# Antibody Fv changes against a YkuS family protein

The target was a YkuS family protein from Bacillota.

Target sequence: MAKKIAVEENLTGLRELLRKQGYTVVNPGGDENVLAMVITGLDNNTMNMQDITTKVPVIDAAGKTPDQILARIRELG

Starting Fv, numbered sequentially along each chain: VH: EVQLQQSGAELVRPGASVKLSCTASGFTITNSFMHWVKQRPEQGLEWIGRIYPRNGDTRYAPKFQDKATITADTSSNTAYLQLSSLTSEDTAVYYCTRSGVSLLAGEAYWGQGTTLTVSS VL: DIQMTQTTSSLSASLGDRVTISCRASQDIFNFLNWYQQKPDGTVKLLIYYASSLDSGVPSRFSGSGSGTDYSLTISNLEQEDIATYFCQQYFSETLTFGGGTKLEIK

Computed backbone of the complex, before any changes:
């Protein structure tokens, strides 16, 4: 069963990477049961954060390479 | 407009240390990867390492781990490369370059380069 | 580390030609690849990011293609200003690596 990852729409390269690794990629802000959420700028207040669920681990993509993000997602599931 | 202004050419003796600087304008370095790249004459580009100035996190290519120290000063919007125990193999042009805080590389900018000559 | 290989170190072509510069990665880099142009005066500019996306202000005669381990930069209708050295660079991993470069001359 494919695990779901929420990823910001503008992170198109990361979305494609995760799909190629077998994950189902969805947009943030849905009421979906996801393994993790990947967004940019969580800690500098440049994003609208009102619609982001707090029930799942949040990975800030800022300052990270694609393989770092993939490694962290693999640790979660 | 984004600019990376690097310090001027350096002529130094073997065994000494040098500190090169790269000052940004048009953006604040806090939320950017700031990288250093080495280019020897007629050779390719070698990535030295980078810093993420927000938290000071650094990463170095293994070859440069004992040669280079990268620092940043967010108050002056400047990144630094310190090279130690200089030898003739350190003679090169050194570039600073910026990449954004996301996986999108569409905002990569390069400084003009700093020539370092190590000569006895 | 991910090794990036540009097997052609120099290339001669005529004005108006189409040329293709190849770049091979030692492992899948999932299109996380940039192409840079270094002019003879040392100025470096980004041409292509994410394997095929044209950076702002870059002429449309430049294009990038490829996937997996094999990538290409194509320059159509060569112009005098295209005299430069072209580098690929992967940014999939924490240790960034460059290809050895391909020097383009117009003859």
């Amino acid at each position: 069963m494919a695990k779901k990852i929420a990823v910001e729409e503008n992170l198109t390269g990361l979305r494609e990477l995760l799909r190629k690794q077998g994950y189902t990629v969805v947009n943030p802000g849905g009421d979906e049961n996801v393994l993790a959420m990947v967004i940019t700028g969580l800690d500098n207040n440049t994003m609208n954060m009102q619609d982001i669920t707090t029930k799942v681990p949040v990975i800030d993509a800022a300052g990270k390479t694609p393989d770092q993000i993939l490694a962290r997602i693999r640790e979660l599931g | 407009e984004v600019q990376l202004q690097q310090s001027g050419a350096e002529l130094v003796r073997p065994g000494a240390s040098v500190k090169l600087s790269c000052t940004a304008s048009g953006f604040t370095i806090t939320n950017s990867f700031m990288h250093w790249v080495k280019q020897r004459p007629e050779q390719g580009l070698e990535w030295i390492g980078r810093i993420y100035p927000r938290n000071g996190d650094t990463r170095y290519a293994p070859k440069f781990q004992d040669k280079a120290t990268i620092t940043a000063d967010t108050s002056s919007n400047t990144a630094y490369l310190q090279l130690s125990s200089l030898t003739s193999e350190d003679t090169a042009v050194y570039y600073c370059t910026r990449s954004g805080v996301s996986l999108l590389a569409g905002e990569a900018y390069w400084g003009q380069g700093t020539t370092l000559t190590v000569s006895s | 580390d991910i090794q990036m290989t540009q097997t052609t170190s120099s290339l001669s072509a005529s004005l108006g030609d189409r040329v293709t510069i190849s770049c091979r990665a030692s492992q899948d880099i999932f299109n996380f690849l940039n192409w840079y142009q270094q002019k003879p005066d040392g100025t470096v500019k980004l041409l292509i990011y994410y394997a095929s996306s044209l950076d702002s202000g870059v002429p449309s005669r430049f294009s990038g293609s490829g996937s997996g381990t094999d990538y290409s930069l194509t320059i159509s209708n060569l112009e005098q200003e295209d005299i430069a050295t072209y580098f690929c660079q992967q940014y999939f991993s924490e240790t960034l690596t460059f290809g050895g470069g391909t020097k383009l001359e117009i003859k």

All structures, and the effects of every sequence change, were inferred from computer predictions rather than measured.

## Heavy Lys54 and light Asn94

With lysine in place of heavy Arg54 and asparagine in place of light Glu94, the modelled interface deteriorated sharply. Arg54, in CDR-H2, had lacked lasting contacts. Glu94, in CDR-L3, had packed against and hydrogen-bonded to target Gln68, despite lying near the like-charged target Asp67. Shorter asparagine may have fallen short of Gln68, but the candidate could not be placed reliably.

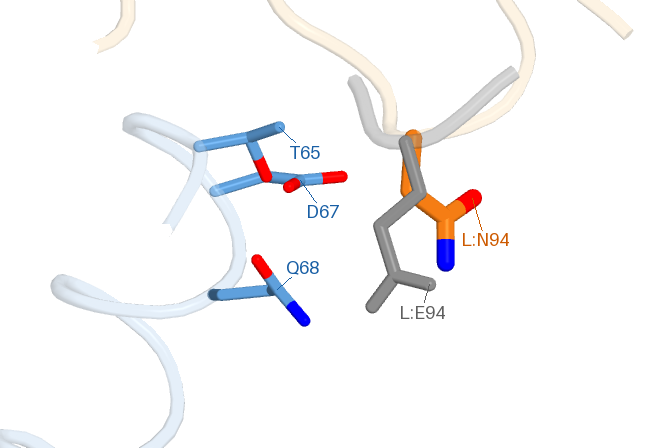
Asparagine in place of light Glu94, overlaid on the earlier pose near target Asp67 and Gln68 (old side chain gray, new orange, target blue). The close-ups each come from a single predicted structure, whose polar contacts are dashed; the discussion ignores those that don't recur across predictions.

## Light Tyr32

Tyrosine in place of light Phe32 was predicted to weaken binding. This CDR-L1 ring had rested against target Gly13, Leu17 and Pro66. The new pose was uncertain, but that nonpolar patch may accommodate a hydroxyl poorly.

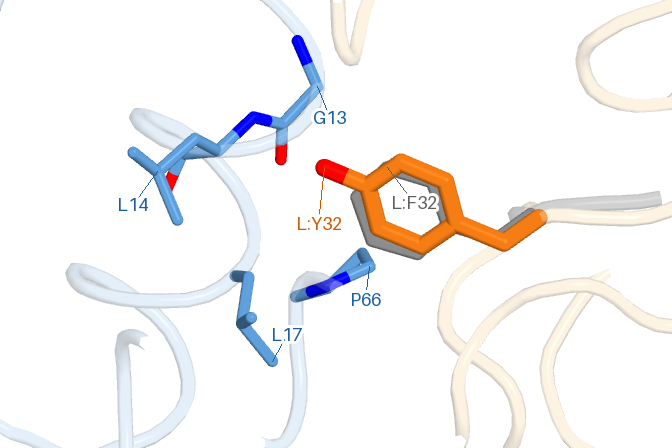
Tyrosine in place of light Phe32, beside target Gly13, Leu17 and Pro66.

## Heavy Ala103 and light Ser94

Alanine in place of heavy Leu103, with serine in place of light Glu94, gave a candidate expected to be a much weaker binder. Leu103, in CDR-H3, had contacted target Leu14, Thr65, Pro66 and Ile69. No dependable pose emerged; both changes shortened contacting side chains, so either could have been responsible.

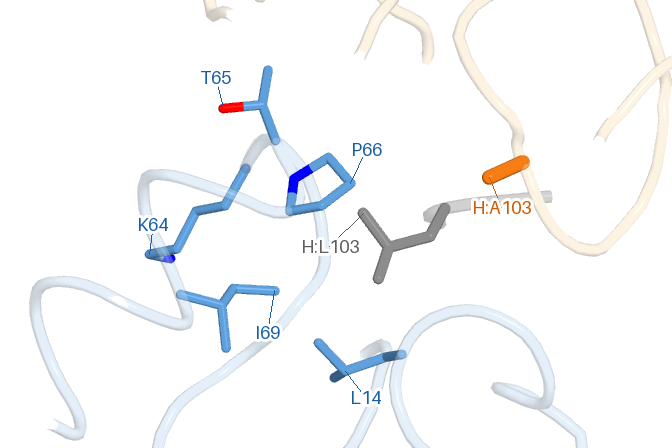
Alanine in place of heavy Leu103, overlaid on the earlier pose near target Leu14, Pro66 and Ile69.

## Heavy Phe31 and light Gln94

Phenylalanine in place of heavy Asn31 and glutamine in place of light Glu94 made binding far less likely, by the model. Asn31, in CDR-H1, had no consistent partner. Glutamine preserved glutamate's length, so the lost charge or the new ring may have mattered, though the pose was unresolved.

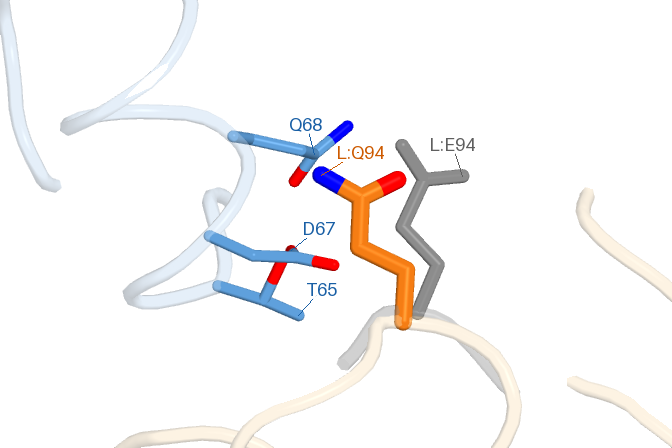
Glutamine in place of light Glu94, overlaid on the earlier pose near target Asp67 and Gln68.

## Light Leu30 and Leu94

Leucine in place of both light Phe30 and light Glu94 was predicted to diminish binding greatly, leaving no trustworthy pose. Phe30, in CDR-L1, had covered target Leu17 and Lys20. Leucine offers less surface there, and at position 94 its side chain cannot hydrogen-bond to target Gln68.

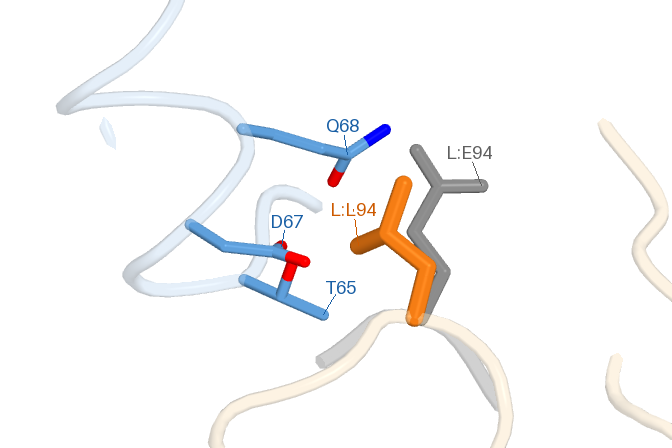
Leucine in place of light Glu94, overlaid on the earlier pose near target Asp67 and Gln68.

## Light Thr28 and Tyr92

Threonine in place of light Asp28, with tyrosine in place of light Phe92, left predicted binding essentially unchanged. CDR-L1 lost Asp28's salt bridge to target Lys20. In CDR-L3, Tyr92 kept phenylalanine's packing against target Leu17, Pro66 and Asp67, and its backbone hydrogen bond to Asp67. Either the bridge mattered little or tyrosine compensated. The starting design remained the current lead.

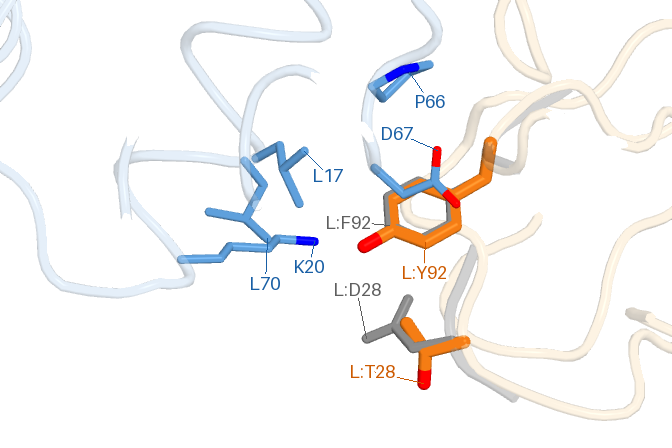
Threonine in place of light Asp28 and tyrosine in place of light Phe92, near target Leu17, Lys20 and Asp67.

## Heavy Val103 and light Glu30

Given valine in place of heavy Leu103 and glutamate in place of light Phe30, the modelled interface deteriorated. Glutamate could in principle pair with target Lys20, but both changes removed nonpolar surface, a plausible cost. The new contacts were uncertain.

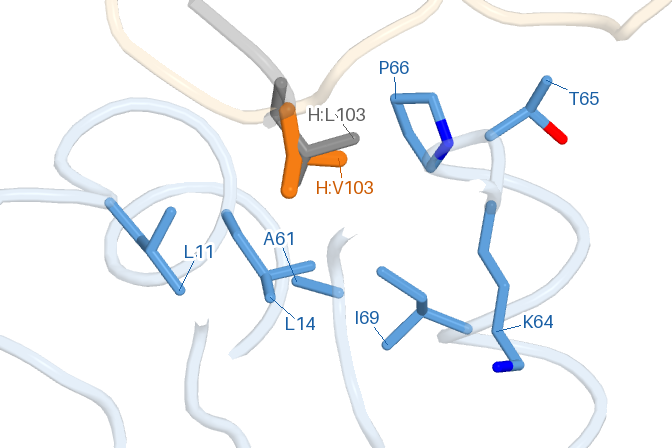
Valine in place of heavy Leu103, near target Leu14, Pro66 and Ile69.

## Light Gly93 and Tyr94

Glycine in place of light Ser93 and tyrosine in place of light Glu94 were predicted to weaken binding severely. Ser93 had only grazed target Thr65 and Asp67. Glycine may have loosened CDR-L3, or tyrosine may have fitted poorly beside target Gln68; no firm pose distinguished these possibilities.

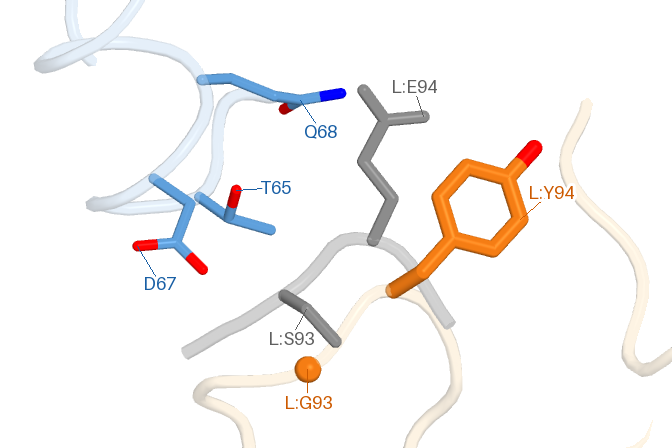
Glycine in place of light Ser93 and tyrosine in place of light Glu94, near target Thr65, Asp67 and Gln68.

## Heavy Gln59

With glutamine in place of heavy Arg59, the modelled interface improved greatly. This CDR-H2 position went from no regular contact to brushing target Gln68. Heavy Leu104 took over target Leu14 and Pro66 from heavy Leu103, and light Tyr50 lost its hydrogen bond to target Glu16. These shifts hardly explained so large a gain, though shedding a long, charged side chain may have helped. The candidate became the current lead.

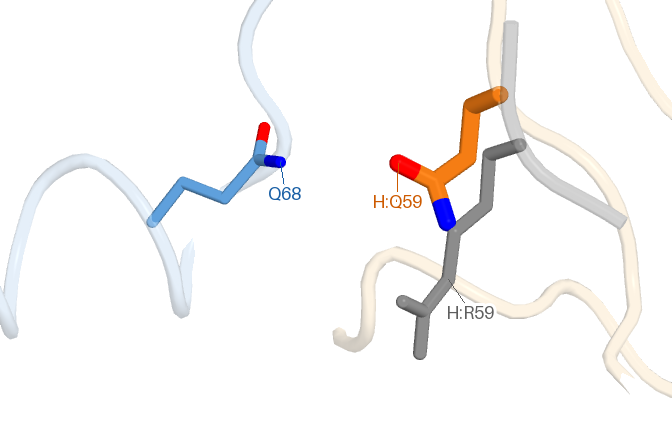
Glutamine in place of heavy Arg59, beside target Gln68.

## Heavy Glu50

Glutamate in place of heavy Arg50 was expected to make a far weaker binder, with no reliable pose. This CDR-H2 arginine had hydrogen-bonded to the backbone of target Gly63. Glutamate cannot normally donate to a backbone carbonyl, which probably contributed.

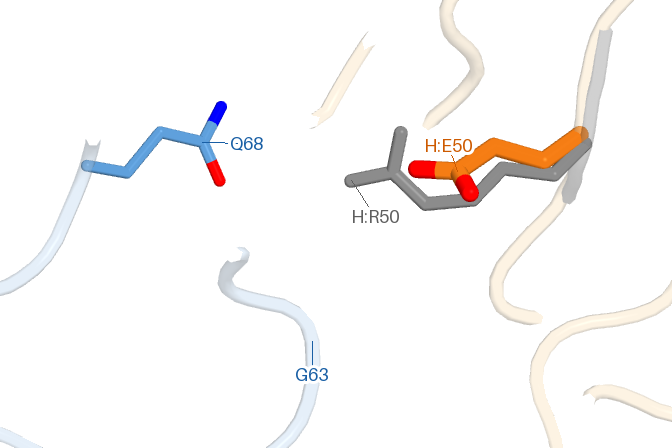
Glutamate in place of heavy Arg50, overlaid on the earlier pose near target Gly63 and Gln68.

## Heavy Ser33 and light His92

Serine in place of heavy Phe33 and histidine in place of light Phe92 were predicted to diminish binding sharply. In CDR-H1, position 33 lost its packing against target Gly63. The smaller, more polar His92 kept target Leu17 and Asp67 but lost Pro66. New contacts elsewhere, including a hydrogen bond from heavy Arg50 to target Gln68, evidently did not compensate.

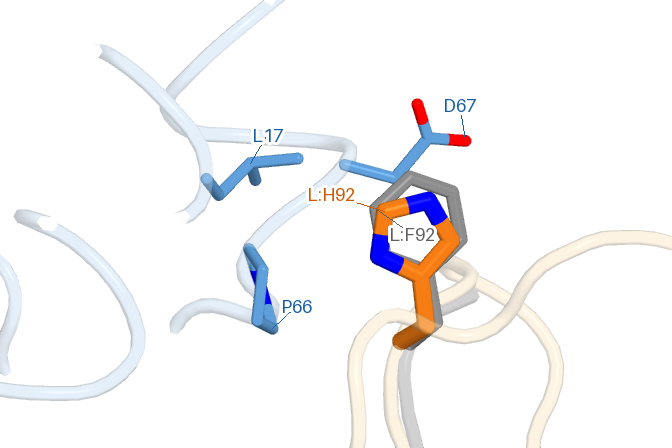
Histidine in place of light Phe92, near target Leu17, Pro66 and Asp67.

## Heavy Ser33 and light Tyr30

Serine in place of heavy Phe33, now with tyrosine in place of light Phe30, was predicted to strengthen binding. Ser33 only skimmed target Gly63, and Tyr30 packed against target Leu17 without Lys20. Heavy Arg50 gained a hydrogen bond to target Gln68, and light Glu94 a backbone one to target Thr65. Serine was thus tolerable here, casting suspicion on histidine in the previous candidate. Both changes entered the current lead.

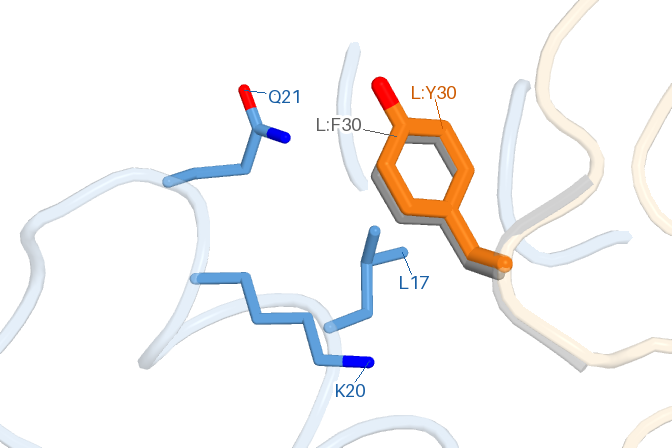
Tyrosine in place of light Phe30, near target Leu17, Lys20 and Gln21.

## Heavy Leu33 and light Tyr92

Leucine in place of heavy Ser33 and tyrosine in place of light Phe92 made binding more likely, by the model. Leu33 restored packing against target Gly63, while Tyr92 retained phenylalanine's contacts. Heavy Arg50 lost its bond to target Gln68, and heavy Leu103 left target Gly63 and Lys64. Covering the glycine may have helped, but neither change was isolated. Both joined the current lead.

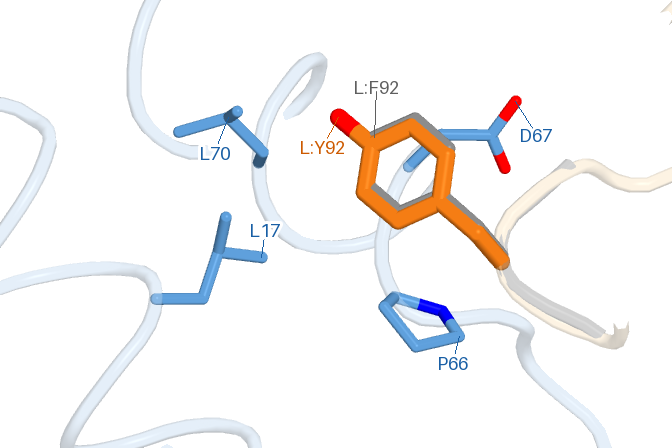
Tyrosine in place of light Phe92, near target Leu17, Pro66, Asp67 and Leu70.

## Light Ile93

Isoleucine in place of light Ser93 caused the modelled interface to deteriorate drastically. Serine had lain just within reach of target Thr65 and Asp67. A branched, nonpolar side chain may have crowded that spot or distorted CDR-L3, though the pose was too uncertain to tell.

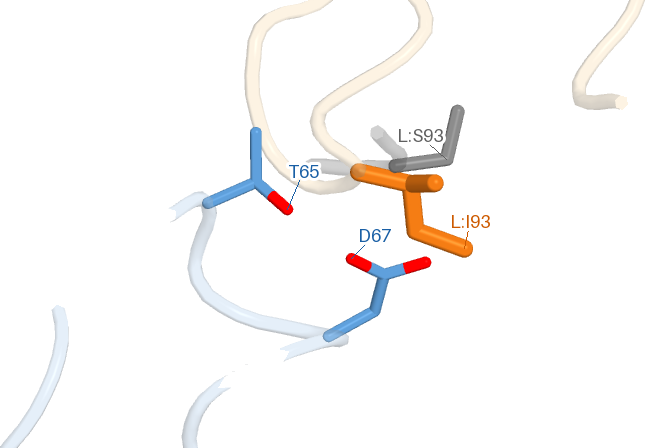
Isoleucine in place of light Ser93, overlaid on the earlier pose near target Thr65 and Asp67.

## Heavy Arg102 and light Leu32

With arginine in place of heavy Ser102 and leucine in place of light Phe32, the candidate was much less likely to bind, by the model, and found no settled pose. Ser102, in CDR-H3, had lightly touched target Leu11, Thr40 and Ala61, where arginine might not fit. Leucine may also have covered target Gly13, Leu17 and Pro66 less fully than the ring.

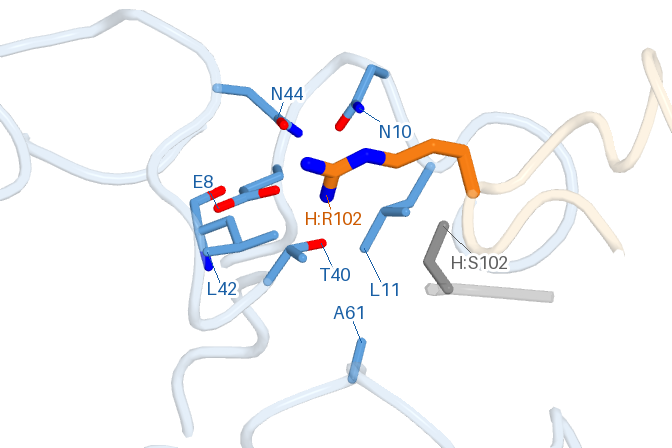
Arginine in place of heavy Ser102, overlaid on the earlier pose near target Leu11, Thr40 and Ala61.

## Heavy Ser52 and light Trp92

Serine in place of heavy Tyr52, with tryptophan in place of light Tyr92, was predicted to weaken binding substantially. CDR-H2 lost Tyr52's packing against target Ala62. Trp92 kept tyrosine's contacts, but light Asp28 and Tyr30 disengaged from target Lys20, and light Glu94 lost its backbone bond to target Asp67. Light Tyr50 gained contact with target Glu16. Either the missing ring or the larger one could have shifted the interface.

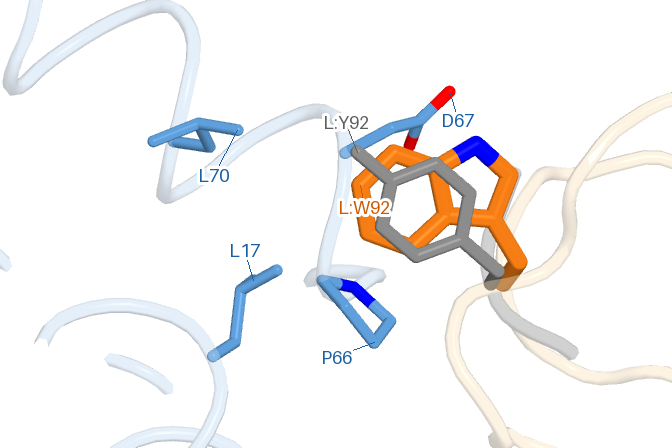
Tryptophan in place of light Tyr92, near target Leu17, Pro66, Asp67 and Leu70.

## The resulting design

The best design carried heavy Leu33 and Gln59 with light Tyr30 and Tyr92, and was expected to be a far stronger binder than the starting Fv.

Final sequence: VH: EVQLQQSGAELVRPGASVKLSCTASGFTITNSLMHWVKQRPEQGLEWIGRIYPRNGDTQYAPKFQDKATITADTSSNTAYLQLSSLTSEDTAVYYCTRSGVSLLAGEAYWGQGTTLTVSS VL: DIQMTQTTSSLSASLGDRVTISCRASQDIYNFLNWYQQKPDGTVKLLIYYASSLDSGVPSRFSGSGSGTDYSLTISNLEQEDIATYFCQQYYSETLTFGGGTKLEIK

In its confidently modelled interface, heavy Gln59 hydrogen-bonded to target Gln68, while light Tyr30 contacted target Leu17 and Lys20 and hydrogen-bonded to Gln21.

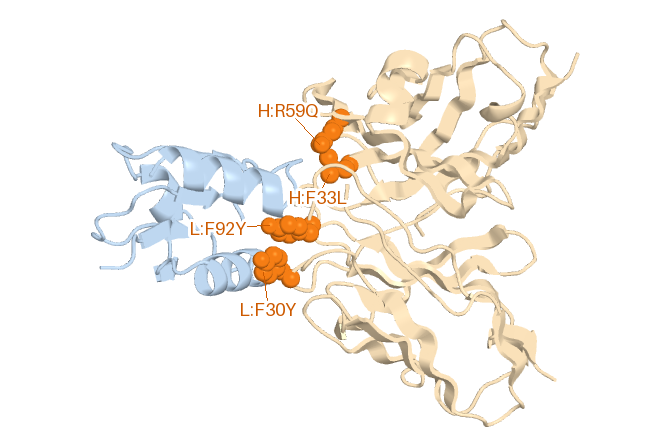
The final complex, with target pale blue, binder pale orange and changed side chains as orange spheres.

## What this target wants

The predictions favored aromatic rings around target Leu17 and Pro66: phenylalanine at light 32, and tyrosine or phenylalanine at light 30 and 92. Around target Ala62, Gly63 and Thr65, they favored nonpolar packing from heavy Leu33, Tyr52, Val101 and Leu103, plus heavy Arg50 as a hydrogen-bond donor. Target Gln68 suited polar partners, heavy Gln59 and light Glu94, and glutamine at heavy 59 gave the clearest single predicted gain.

Alone, light Tyr32, light Ile93 and heavy Glu50 were disfavored. Paired changes also cautioned, less conclusively, against replacing light Glu94, shrinking heavy Leu103 or Tyr52, enlarging heavy Ser102, and putting histidine or tryptophan at light 92.